Scientist: The target is a papain-like cysteine protease family protein from Bacteroides, possibly a single domain of it, and the binder is an 85-residue minibinder.

The target sequence is MAAVNVRFESCHAQQQNENWCWAACVEMVLKYQNVNISQKEIVERAFGADGNVTANGADIVRAASGWYYNGTYINAKQEHLKSVTSMIDDLAYHYPIIIGLKDGYQGDIGHAYVLTHIYYRIDVSGNVSPFKVVLIDPWITGDQEKVIDWNDFYKRITTIVHVYRVEY

The starting design is MKKPKRVSFSEFVSLVAANKITIEMEEVPGKGTKVTATSLDGSSKSEVYITPSKNDKVAEPKKIFKNKDGLVLLISANGQFIRRD

The predicted pose of the binder on its target:
Amino acid sequence: MAAVNVRFESCHAQQQNENWCWAACVEMVLKYQNVNISQKEIVERAFGADGNVTANGADIVRAASGWYYNGTYINAKQEHLKSVTSMIDDLAYHYPIIIGLKDGYQGDIGHAYVLTHIYYRIDVSGNVSPFKVVLIDPWITGDQEKVIDWNDFYKRITTIVHVYRVEY
Amino acid sequence: MKKPKRVSFSEFVSLVAANKITIEMEEVPGKGTKVTATSLDGSSKSEVYITPSKNDKVAEPKKIFKNKDGLVLLISANGQFIRRD
Repeated sequence: MAAVNVRFESCHAQQQNENWCWAACVEMVLKYQNVNISQKEIVERAFGADGNVTANGADIVRAASGWYYNGTYINAKQEHLKSVTSMIDDLAYHYPIIIGLKDGYQGDIGHAYVLTHIYYRIDVSGNVSPFKVVLIDPWITGDQEKVIDWNDFYKRITTIVHVYRVEY
Repeated sequence: MKKPKRVSFSEFVSLVAANKITIEMEEVPGKGTKVTATSLDGSSKSEVYITPSKNDKVAEPKKIFKNKDGLVLLISANGQFIRRD
């Protein structure tokens, strides 16, 4: 298992508007890094106004980057390669990951989650076989912790945003 | 001096492969995640439990493998990869 610290449970947030799943995910990962920014401020960072709008990966990167607090600077990066080793390294080093997943509708940009856990096997040849993940769902209601099969997770990925703390 | 070092997952996988180990994981209710490290020839097997903690300072890494050359592989409660040799 590679996972963020269990204190992330205190960073859970529910989205404050129907299209703000991504903003709630940014809020959660920033709070985990001791950066407390509201969803309204996050949306305003990305778009200049706090409209009830969806975001793509570039919008999420813009919204999550450039915050600083107590000698730290936040730098977000979008990933396109869907690297399992990169995801496991991030989680093991206390960086939860913002993930967009298809929700089953064709043409949909999907729904945003925070990835917190990956479970995996390693064989004698060094082949890594992930089999289960845990996602935190910012949806307005319901249980936030979602546990899904790796294959279902992996094929539904539309967006991966890493959010790093850099000290200056 | 043998000082523990955190390593990337890529380096950890390379060490596991070089030492012919398999890593298996199982959720055990009430105990956390069981990590089993087994040598290819079956001559060594270790089972440790990762029990995550809210206190980042307290979780002692769990030893999962040691070879005769003094290499020690460990996993922390939060799944961080550690070597000591």

How does it sit?

Colleague: Its first strand pairs with the target's strand at Ile122, and its first helix lays Phe9, Phe12, Val13 and Val16 against that same residue. Other parts reach the target's N-terminus and the helix carrying Ile88 and Ala92. All structures and binding outcomes here are predictions from modelled complexes, with nothing measured.

Scientist: We begin with the binder's threonine 33 to tryptophan. The threonine, on the second strand, grazes the target's Met1 and Tyr119. What happens?

Colleague: Predicted affinity decreases sharply, and no reliable pose emerges. The indole is probably too big for the space, so the starting design remains the baseline.

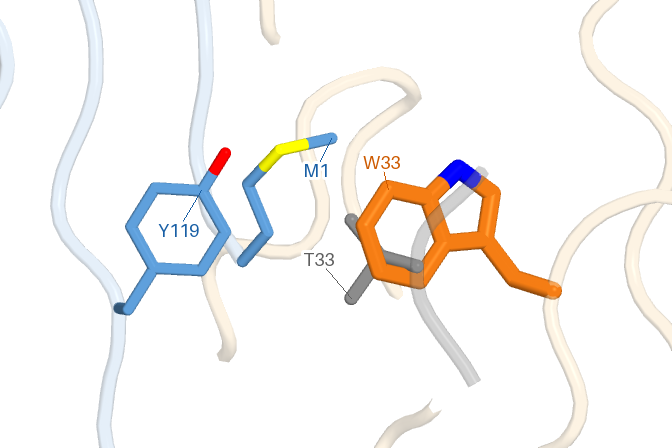
Threonine 33 to tryptophan near target Met1 and Tyr119, with the variant overlaid on the earlier pose, the old side chain gray, the new one orange and target residues blue. Throughout, dashed lines are the polar contacts of just the one model drawn; only those that persist from model to model count as bonds in the text.

Scientist: And threonine 33 to valine, beside the same residues?

Colleague: Predicted affinity is essentially unchanged. Valine rests against target Met1 and Tyr119, while binder Glu27 gains a salt bridge to target Lys132 and binder Asn78 a backbone hydrogen bond to target Ala3. Its threonine-like shape may explain the tolerance. The baseline stays.

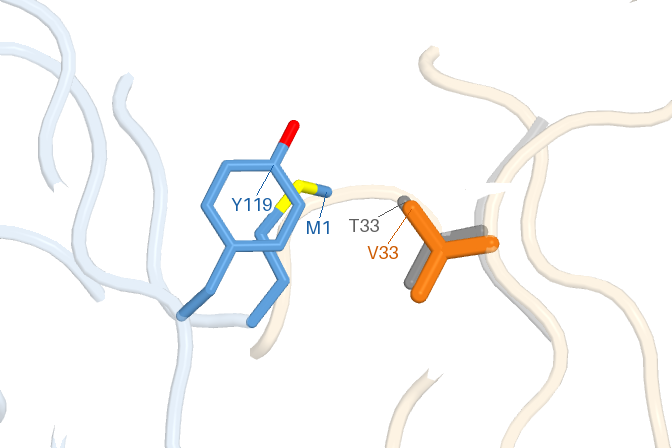
Threonine 33 to valine, with target Met1 and Tyr119.

Scientist: What about leucine 40 to arginine? This loop leucine leans on the target's Val124.

Colleague: The modelled interaction gets weaker. Arginine still reaches Val124, but binder Thr22 loses contact with target Asp123. A charged side chain plausibly suits a nonpolar partner less well, and leucine is kept.

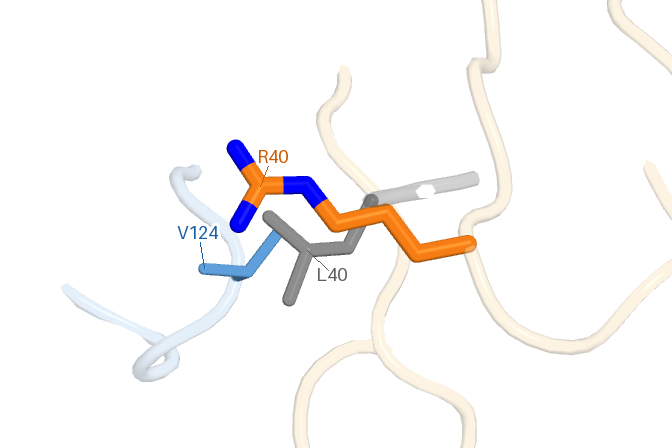
Leucine 40 to arginine, with target Val124.

Scientist: Next is alanine 77 to serine, in a loop that just brushes the target's Met1.

Colleague: That is predicted to improve binding, and it becomes the baseline. Serine still only brushes Met1, but its neighbour Asn78 gains the backbone bond to target Ala3. Serine may settle the loop, though that bond also appears with valine 33 without benefit.

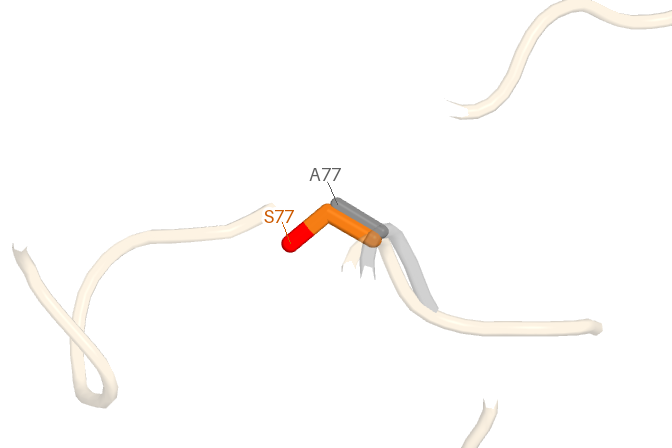
Alanine 77 to serine, with no target residue near enough to be drawn.

Scientist: This round combines alanine 17 to isoleucine with aspartate 56 to histidine. The helical alanine skims target Val124, Ser125 and Gly126, and the loop aspartate hydrogen-bonds to target His94.

Colleague: The pair makes a poorer predicted binder and is dropped. Ile17 presses on target Ser125 and Gly126, but binder Val13 and Val16 come off target Ile122. His56 loses the His94 bond and only grazes target Asn5. Isoleucine may prop the helix away, but either substitution could be responsible.

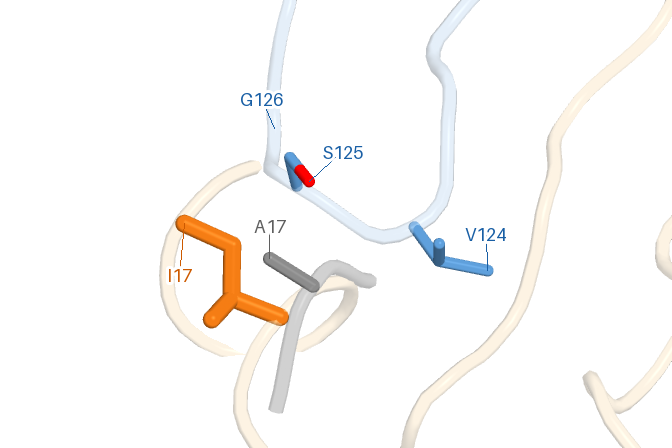
Alanine 17 to isoleucine, with target Val124, Ser125 and Gly126.

Scientist: How about glutamine 80 to methionine? The glutamine, on the sixth strand, lies against target Ala92 and hydrogen-bonds to its backbone.

Colleague: The predicted effect is strongly negative, with no trustworthy pose. Methionine cannot make that bond, and its flexible chain perhaps offers too little in exchange. The baseline holds.

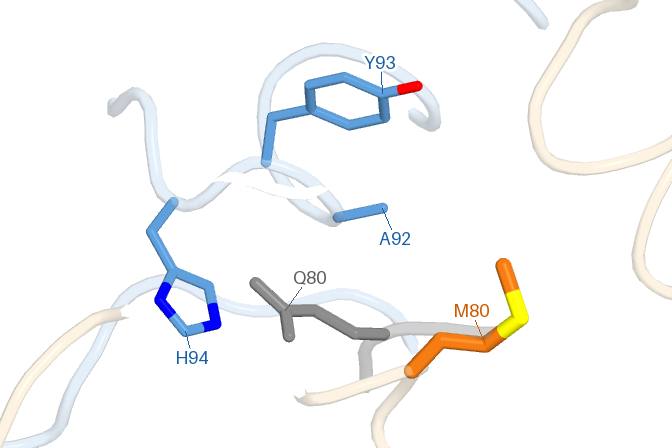
Glutamine 80 to methionine, with target Ala92, Tyr93 and His94.

Scientist: Then serine 53 to proline, where the loop backbone hydrogen-bonds to the target's Asn5?

Colleague: Predicted affinity decreases, so serine stays. The bond disappears, and proline makes only glancing contact with target Val6. Its ring removes the backbone NH and restricts the loop, either of which could matter.

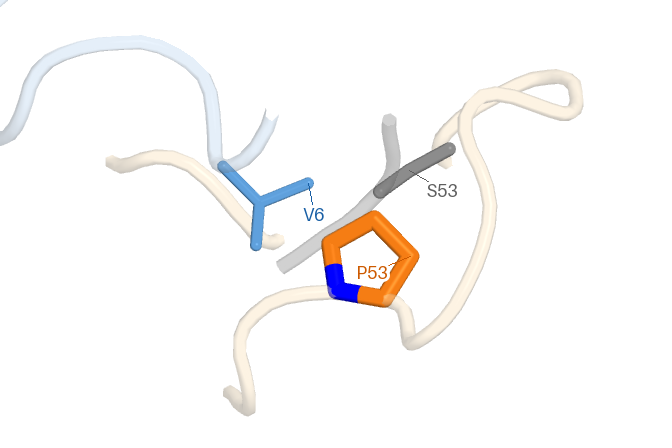
Serine 53 to proline, with target Val6.

Scientist: And asparagine 78 to proline? That loop residue has the backbone bond to target Ala3.

Colleague: It is predicted to impair binding and is not kept. The bond goes, and proline merely skirts target Ala92, Tyr93 and His94. Despite new contacts elsewhere, binder Glu27 no longer rests on target Tyr119, nor binder Phe81 on target Ile88 and Ala92. A stiffened loop may shift the whole fit.

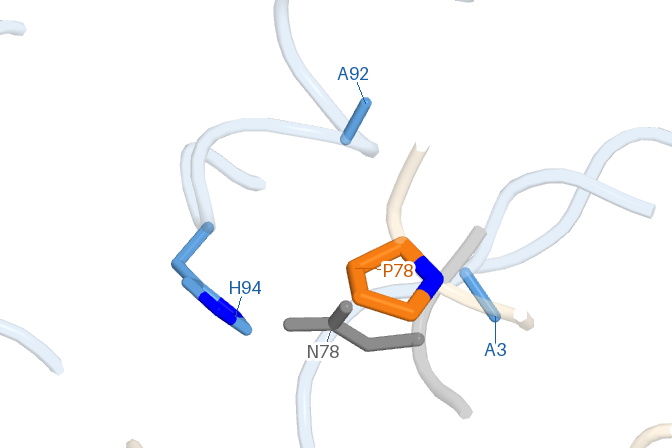
Asparagine 78 to proline, with target Ala3, Ala92 and His94.

Scientist: Now isoleucine 21 to leucine, together with glutamine 80 to phenylalanine. The isoleucine, on the first strand, lightly touches target Ile122, Asp123 and Val124, and the glutamine still bonds to target Ala92.

Colleague: The modelled interaction gets much stronger, and both enter the baseline. Leu21 remains peripheral, while Phe80 covers target Ile88 and Ala92, which binder Phe81 vacates. Binder Arg6 and Ser53 gain hydrogen bonds to the backbone of target Ala92 and Val6, respectively, and the Ala3 bond is lost. A rigid ring may fill this nonpolar patch as methionine cannot, but neither substitution is tested alone.

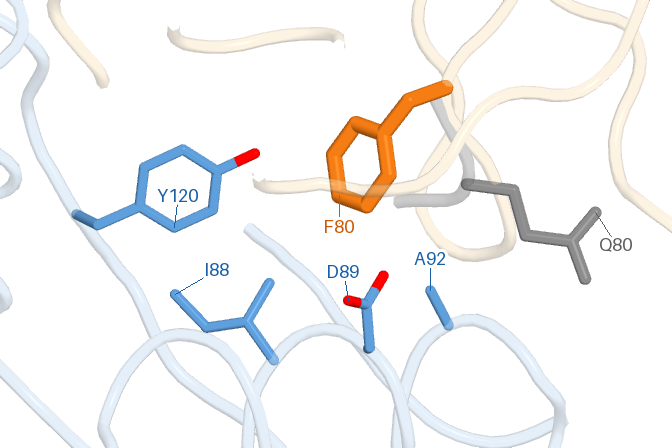
Glutamine 80 to phenylalanine, with the old binder overlaid on the new pose beside target Ile88, Asp89, Ala92 and Tyr120.

Scientist: What of serine 8 to isoleucine plus isoleucine 50 to alanine? The loop serine hardly touches target Asp89, and the isoleucine, on the third strand, sits against target Met1.

Colleague: This is a far poorer predicted binder, without a dependable pose, and the baseline stands. A nonpolar group beside aspartate could be costly, as could lost packing at position 50. The two cannot be separated here.

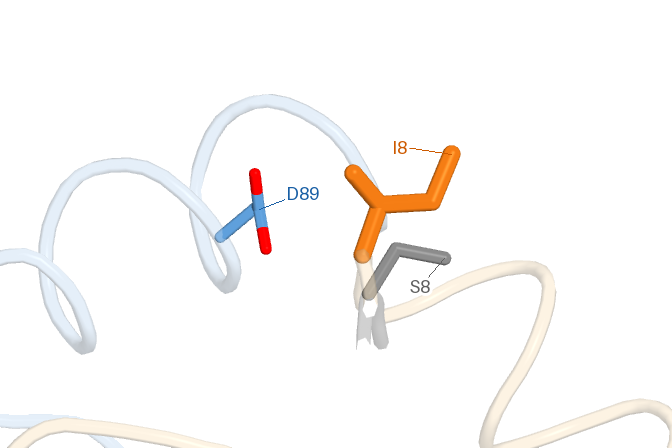
Serine 8 to isoleucine, with target Asp89.

Scientist: Suppose we change phenylalanine 80 to tryptophan, where the ring covers target Ile88 and Ala92.

Colleague: Predicted affinity increases, giving a new baseline. Tryptophan keeps both contacts and adds a hydrogen bond to target Tyr120. The indole seems to suit this spot by combining a broad nonpolar face with an NH donor.

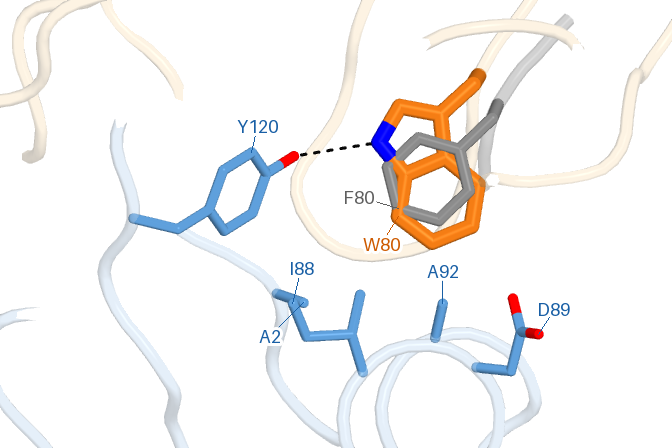
Phenylalanine 80 to tryptophan, with target Ala2, Ile88, Asp89, Ala92 and Tyr120.

Scientist: The next round pairs isoleucine 23 to methionine with isoleucine 50 to alanine. Ile23 lies against target Ile122 and bonds to it backbone to backbone, while Ile50 now only grazes target Met1.

Colleague: The modelled interaction gets much weaker, and both are discarded. Met23 keeps its Ile122 contacts, but Ala50 has no steady partner. Binder Arg6 loses its bond to target Tyr93, binder Phe12 leaves Ile122, and binder Glu24 loses its salt bridge to target Arg121. Ala50 features in both this setback and the earlier one, so Ile50 may support the fold, though it is never changed alone.

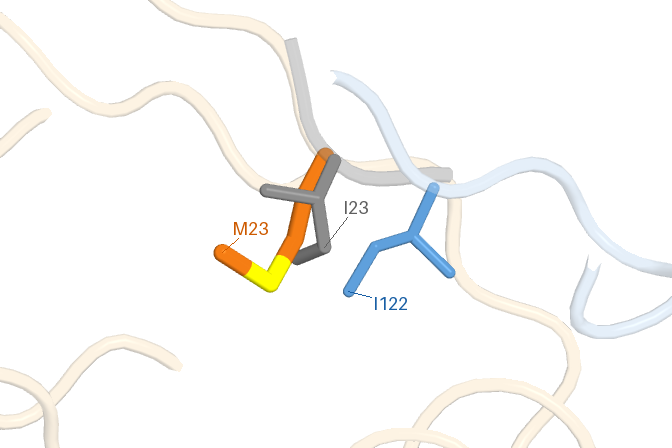
Isoleucine 23 to methionine, with target Ile122.

Scientist: What about glutamate 24 to leucine? That first-strand glutamate lies along target Arg121 and forms the salt bridge.

Colleague: It is predicted to impair binding severely, so glutamate stays. Leucine still touches Arg121, and binder Trp80 gains contact with target Asp89, but the salt bridge is gone. The charge pairing apparently matters more than the packing.

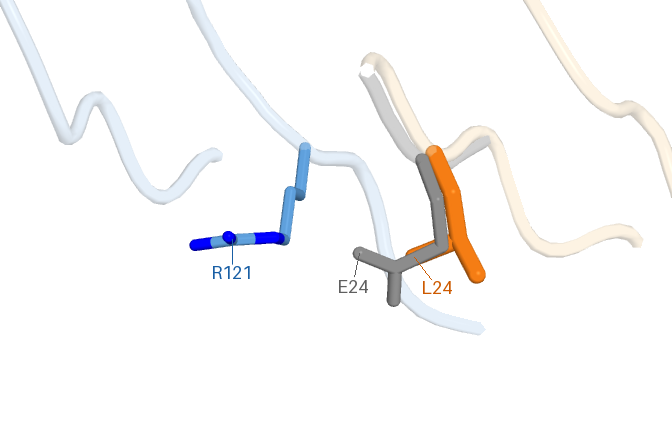
Glutamate 24 to leucine, with target Arg121.

Scientist: And threonine 33 to isoleucine? In this baseline, the threonine sits snugly on target Met1 and Tyr119.

Colleague: The predicted effect is negative, and threonine is retained. Isoleucine keeps those contacts and the salt bridge from binder Glu27 to target Lys132 appears, but binder Pro52 leaves target Ala3 and binder Ser77 leaves Met1. Taken with valine and tryptophan, this suggests little room beyond threonine's size.

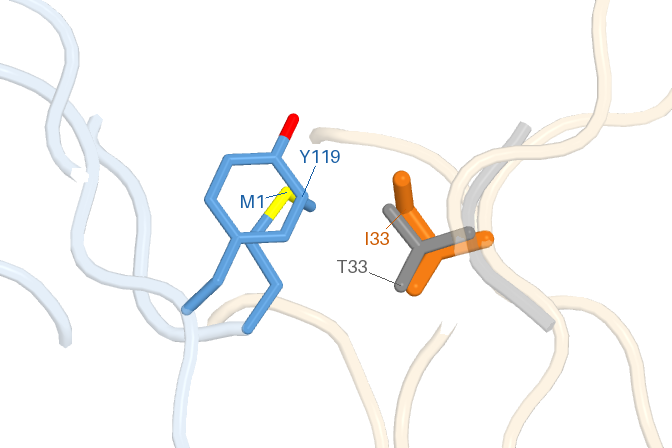
Threonine 33 to isoleucine, with target Met1 and Tyr119.

Scientist: How does leucine 21 to tyrosine fare, given the leucine's faint contact with target Ile122, Asp123 and Val124?

Colleague: The modelled interaction is about as strong as before, and the baseline keeps leucine. Tyrosine touches the same residues just as lightly, so this position probably contributes little directly.

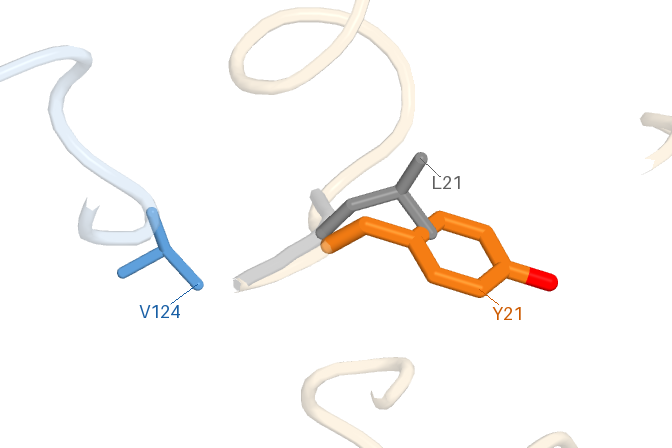
Leucine 21 to tyrosine, with target Val124.

Scientist: Then methionine 25 to leucine? This first-strand methionine nestles among target Met1, Tyr120 and Phe131.

Colleague: That makes a poorer predicted binder and is set aside. Leucine keeps Met1 and Phe131 but trades Tyr120 for Tyr119. Binder Arg6 also loses its bond to target Tyr93, and binder Ser77 its contact with Met1. Methionine's longer, unbranched chain probably fits better.

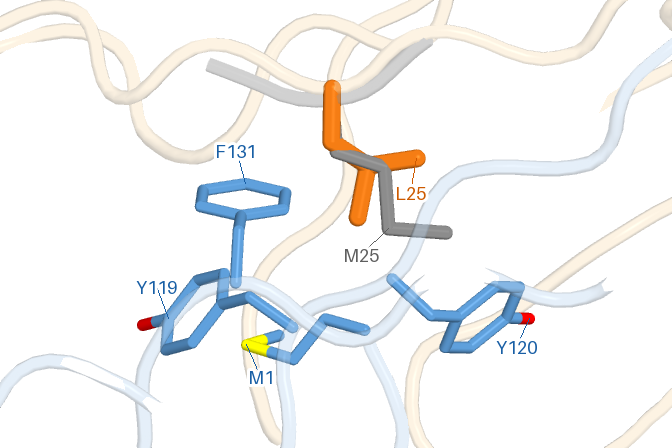
Methionine 25 to leucine, with target Met1, Tyr119, Tyr120 and Phe131.

Scientist: Which design comes out best overall?

Colleague: The one carrying isoleucine 21 to leucine, alanine 77 to serine and glutamine 80 to tryptophan. It is a far better predicted binder than the start, with a confidently modelled interface.

Its sequence is MKKPKRVSFSEFVSLVAANKLTIEMEEVPGKGTKVTATSLDGSSKSEVYITPSKNDKVAEPKKIFKNKDGLVLLISSNGWFIRRD

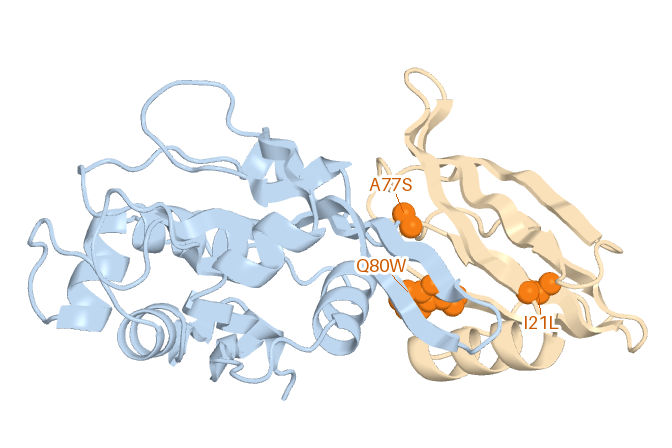
The whole final complex, with the target pale blue, the binder pale orange and side chains that differ from the start as orange spheres.

Scientist: So what does this target want from a binder?

Colleague: The predictions favor a strand paired with target Ile122 through binder Ile23, with nonpolar helix residues at 9, 12, 13 and 16 packed alongside. They favor glutamate at binder position 24 facing target Arg121, methionine at 25 reaching target Tyr120, and an aromatic at 80 over target Ile88 and Ala92, best of all tryptophan with its bond to Tyr120. Elsewhere on the binder, they prefer a small side chain at 33, leucine at 40 and serine at 77, while 21 looks tolerant. They disfavor bulk at 33, arginine at 40, methionine at 80, proline at 53 or 78, losing the charge at 24 and, less certainly, trimming Ile50.